# Shaping a minibinder against a bacterial MEDS domain

This site on a bacterial MEDS domain-containing protein posed a problem of mixed chemistry. A binder had to cover nonpolar side chains spread over a helix, strands and loops, while compensating the polar groups among them for the water it displaced.

Target sequence: MHIQTSDQPSLDLGFGEYTCNWGVHLCGLYETDKERDAIIFGFLAQGAKVGDLQLYCPAERSREDFESKMSAACPHCGPKLKDQEVFRISSARDLYYPDGTFSPWAMEDGLNAFYEQSRDQGGPNIRATAEMVWALETIPGVEHLMAYESRLNYFIKGKPWVSICLYNVAKFDGKTIMKVLQTHPYIISQGVISANPFFVDPDIWLSKNAPEFMNRDE

Starting binder: MDEEFKELLKEAYKKYVKDGKYNESDFPYEDGDYPPPNPKAQSEENVVRFFKYLYRRFFGEDIDDL

The 66-residue binder had two helices joined by a long loop. Each design was made from, and compared with, the best so far, called the parent sequence. Nothing was measured in a laboratory: structures and outcomes alike were computed predictions.

## The long loop and the start of helix 2

The first design combined P28S and N46P. Binder P28 had rested on target P197, while N46, in helix 2, lay against target V192 and S194 and hydrogen-bonded to the I193 backbone. The prediction was reduced binding, and the starting sequence was kept. No reliable pose emerged; proline may have disturbed the helix and removed that bond, but P28S could also have contributed.

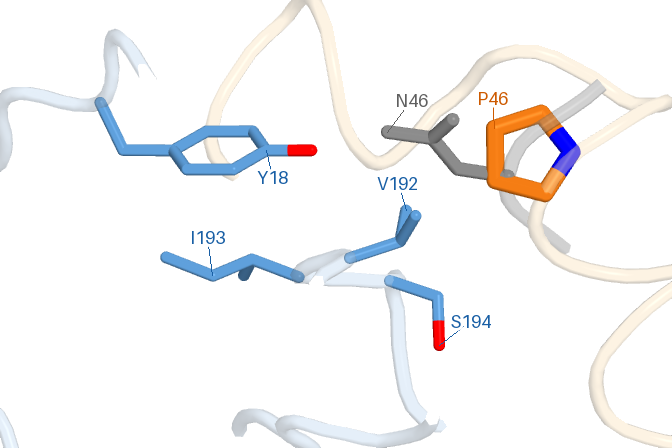
N46P beside target Y18, V192, I193 and S194, with the old side chain gray, the new one orange and target residues blue. Dashes in these pictures mark polar contacts in a single prediction; the text counts only contacts that most of the models share.

Next came E24P and P36K. Binder E24 had no lasting contact, whereas P36 touched target Y186 and bonded through its backbone to N21. According to the model, the pair likely enhanced binding, and both were carried forward. The K36 backbone now bonded to target Y186, and binder N38 and N46 gained hydrogen bonds to target T19 and Y18, respectively. The loop perhaps sat better, though neither mutation could be credited alone.

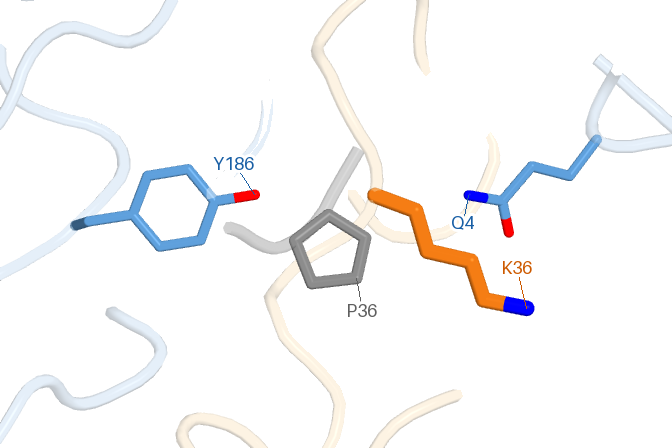
P36K with target Q4 and Y186.

N38S shortened a loop residue that had hydrogen-bonded to both the backbone and side chain of target T19. Predicted binding afterwards was stronger, and S38 joined the parent sequence. The serine only grazed target T19 and Y186, while binder P37 reached target A195. These contacts did not readily explain the gain.

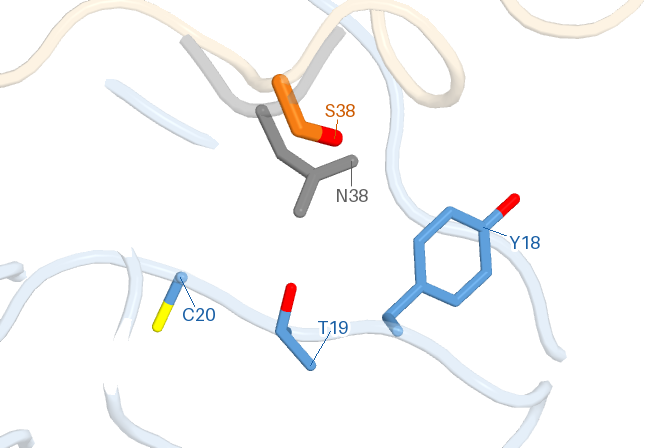
N38S beside target Y18, T19 and C20.

Y29I, D33Y and N46H were made together. Binder Y29 had bonded to the backbone of target P185 and N196, D33 had brushed target K157, and N46 had bonded to target Y18 and I193. The predicted effect was a large loss of binding, and the set was dropped. I29 touched target P185 and F199 without hydrogen bonds, Y33 leaned on target K157, and H46 kept the I193 bond but lost the one to Y18. Trading hydrogen bonds for packing may have been costly.

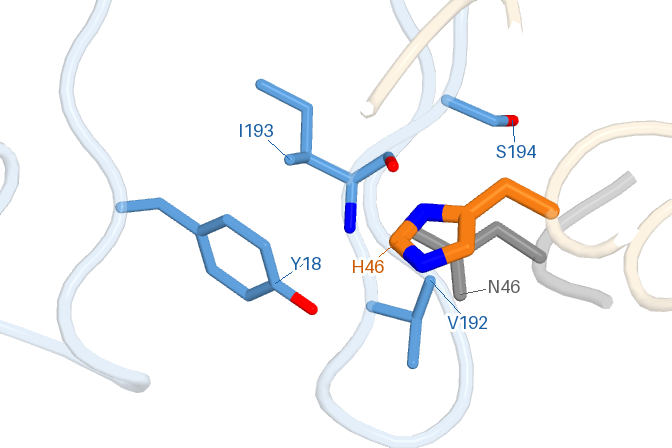
N46H among target Y18, V192, I193 and S194.

## The helix faces and the middle of the loop

Y16L, P37D and F58Y altered three packing residues. Binder Y16 had touched target P197; P37, target Y186 and A195; and F58, target V169, D173, G174 and I177. The model indicated that binding likely fell sharply, so the parent sequence stood. The pose shifted, and L16 and D37 lost steady contact, although Y58 added bonds to the backbone of target V169 and F172. A charge at the nonpolar site around binder position 37 was one plausible cause.

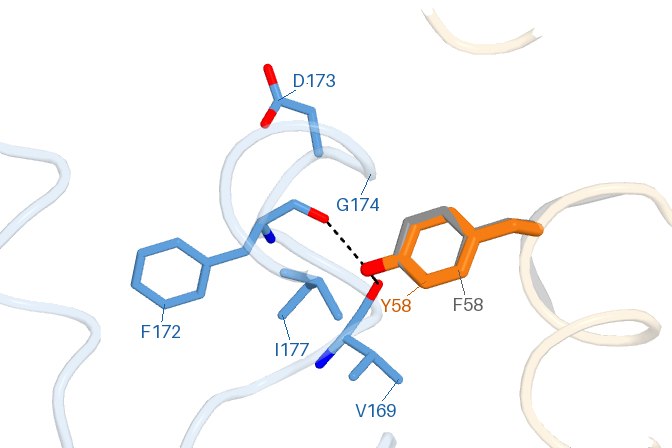
F58Y with target V169, F172, D173, G174 and I177.

Another design carried K6R, P37V and F50Q. Binder K6 had no stable partner, P37 lay on target Y186 and A195, and F50 covered target L181, I187, S194 and F198. Binding was computed to be stronger, and all three entered the parent sequence. R6 remained uninvolved, while V37 nestled among target Y18, C20, Y186 and I193. Q50 hydrogen-bonded to target S189 and the backbone of I187 and V192. An amide both donates and accepts hydrogen bonds, which probably suited these strands, but its share could not be separated from the valine's.

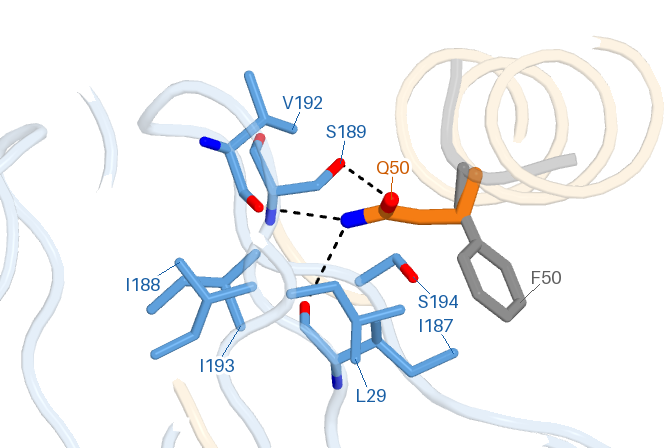
F50Q against target L29, I187, S189, V192 and S194.

E30D, Q42W and E44L followed. Of the original residues, only Q42 engaged the target, through a hydrogen bond to Y186. The prediction was essentially unchanged binding, and none was retained. W42 lay against target Y186 and A195, so new packing may have offset the lost bond.

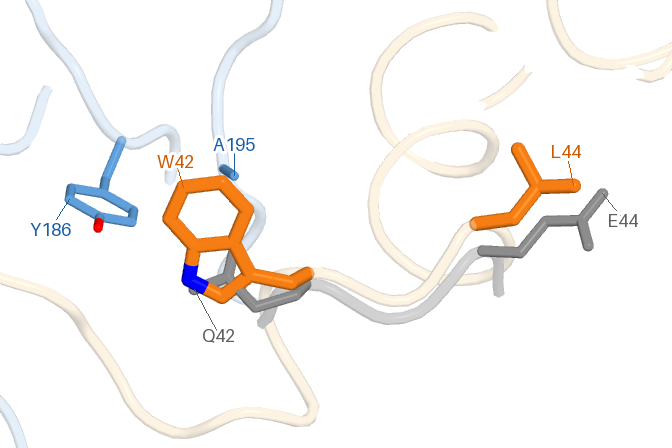
Q42W and E44L with target Y186 and A195.

L8F, L9V and R49E involved both helices. Binder L8 had touched target M178 and F198, L9 had shared F198, and R49 had bonded to target Q190 while resting on V192. By the model's account, binding likely diminished, and the mutations were set aside. F8 additionally reached target L181 and Q182, and V9 kept F198, but E49 disengaged. The charge reversal or the altered packing of helix 1 could have been responsible.

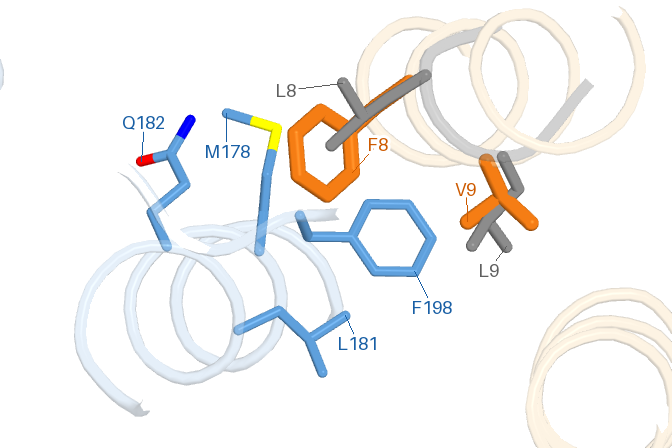
L8F and L9V near target M178, L181, Q182 and F198.

## The flanks of the long loop

Q42W was then made alone, again replacing the glutamine bonded to target Y186. Modelled binding was about the same, and Q42 stayed. The indole covered target Y186 and A195, apparently an even exchange for the hydrogen bond.

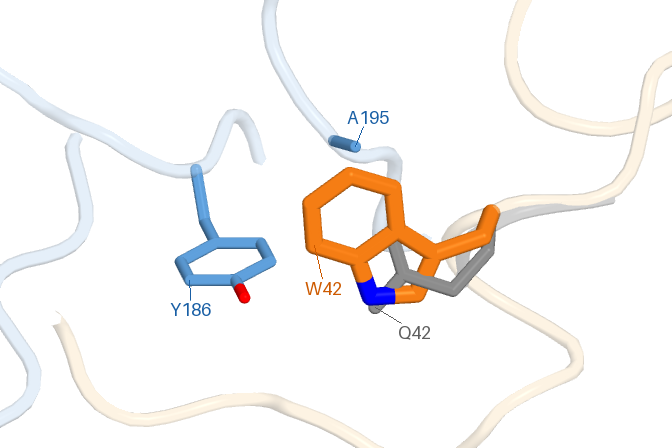
Q42W beside target Y186 and A195.

E30D, also alone, shortened an acidic side chain with no regular target partner. The call was no predicted change in binding, and E30 remained. D30 made no steady contact either. Binder Y34 lost its hydrogen bond to target D201, suggesting that this bond mattered little.

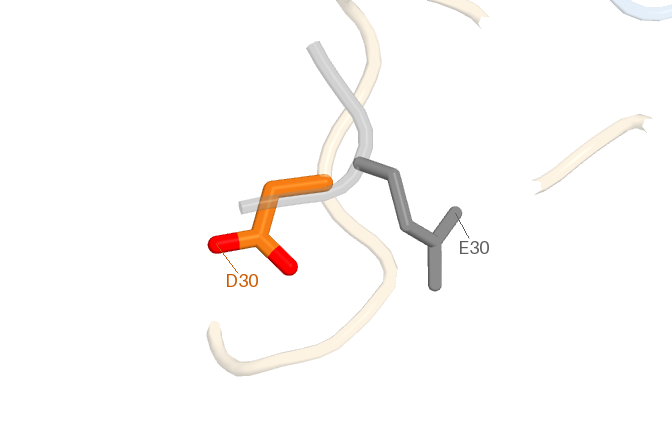
E30D, with no target residue near enough to be drawn.

S43T added a methyl group just before helix 2, at a position without persistent target contact. The model suggested that this likely weakened binding, so serine was kept. T43 also stayed clear of the target, and the contacts offered no explanation.

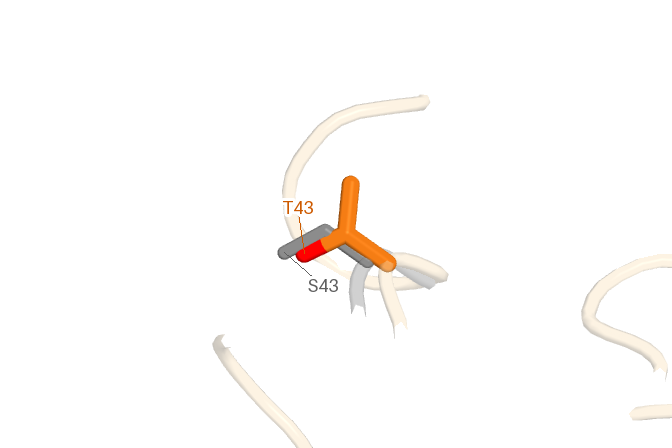
S43T, with no target residue within drawing distance.

## The aromatic contacts

D2M, Y34I and Y53F were combined next. Binder D2 had touched target K175, Y34 had met target F199 and bonded to D201, and Y53 had covered target S189 and Q190. Expected binding was weaker, and the parent sequence was retained. M2 moved to target G174 and F53 added target L29, E31 and V169, but I34 held no contact. Losing the ring against F199 may have outweighed those additions.

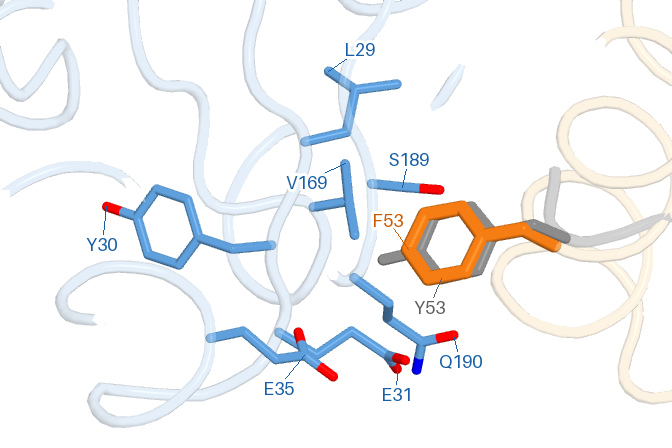
Y53F with target L29, E31, V169, S189 and Q190.

F51L replaced a helix 2 ring that lay on target P197 and F198. No real effect on binding was predicted, and it was not adopted. Leucine still reached F198, so a smaller hydrophobic side chain seemed sufficient.

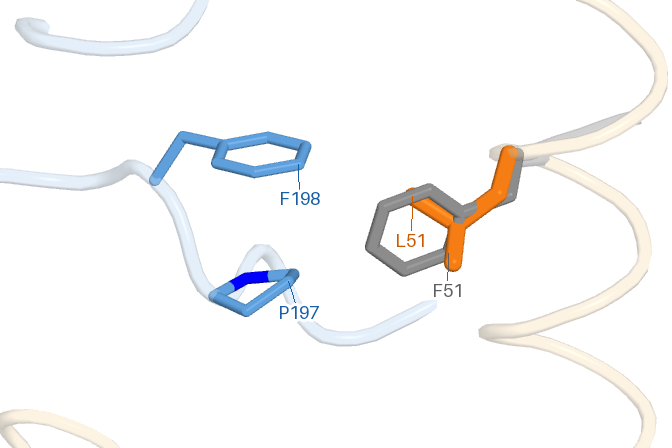
F51L beside target P197 and F198.

D2N, A12L and F58E came together. Binder D2 had contacted target K175; A12, target F198; and F58, target V169, G174 and I177. Judging from the model, binding likely declined, and none was kept. N2 disengaged, L12 added target P197, and E58 only skimmed target G174 and I177. A carboxylate probably suited this nonpolar patch poorly, although the bulkier L12 may also have unsettled helix 1, which lost contacts with target G174, M178 and P197.

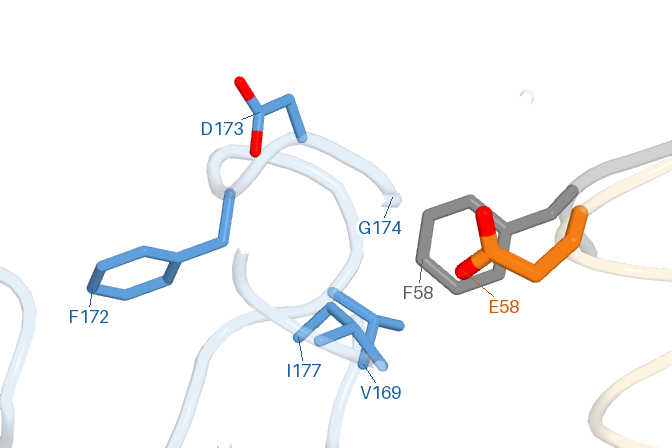
F58E with target V169, F172, D173, G174 and I177.

Y29A and G32N changed the loop, where Y29 had rested on target N196 and F199 and G32 had no fixed partner. Predicted binding was about the same, and the parent sequence stood. A29 scarcely reached target P185 and F199, and N32 stayed free. Binder P28 settled onto F199, perhaps compensating for the missing ring.

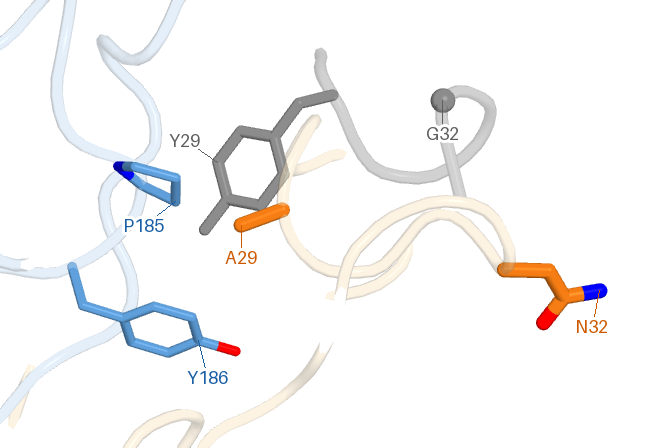
Y29A and G32N near target P185 and Y186, with the old binder laid onto the new pose.

## The interface as a whole

The best design carried E24P, P36K, N38S, K6R, P37V and F50Q. It was predicted to bind far better than the start, with a confidently modelled interface.

Final binder: MDEEFRELLKEAYKKYVKDGKYNPSDFPYEDGDYPKVSPKAQSEENVVRQFKYLYRRFFGEDIDDL

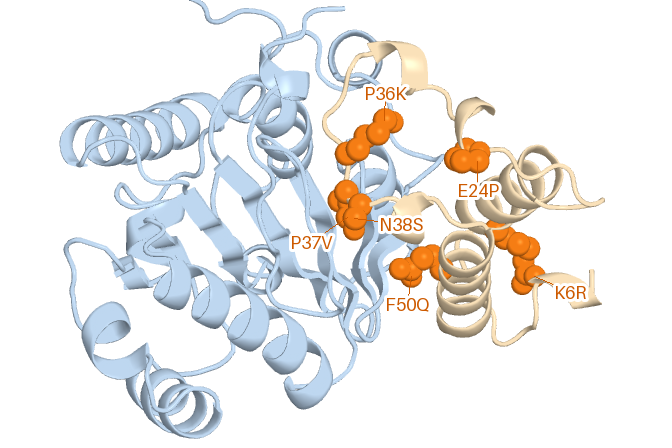
The final complex, with the target pale blue, the binder pale orange and side chains that differ from the start as orange spheres.

The predictions favored nonpolar binder residues over the target helix around I177 and M178 (F5, L8, F58) and over target P197 and F198 (L9, A12, Y16, and phenylalanine or leucine at 51). Along the target strands they favored hydrogen-bonding side chains at binder N46, R49 and Q50, with R57 forming a salt bridge to target E31 nearby. The preferred binder loop had an aromatic residue at 34, valine at 37 and serine at 38 and 43, with backbone bonds from positions 36, 38 and 41 to target N21, T19 and A195, respectively.

The predictions disfavored threonine at binder position 43 and gave no reward for tryptophan at 42. They also argued against acidic residues at 37, 49 or 58, proline or histidine at 46, and isoleucine at 34, although each of these was seen only alongside other mutations.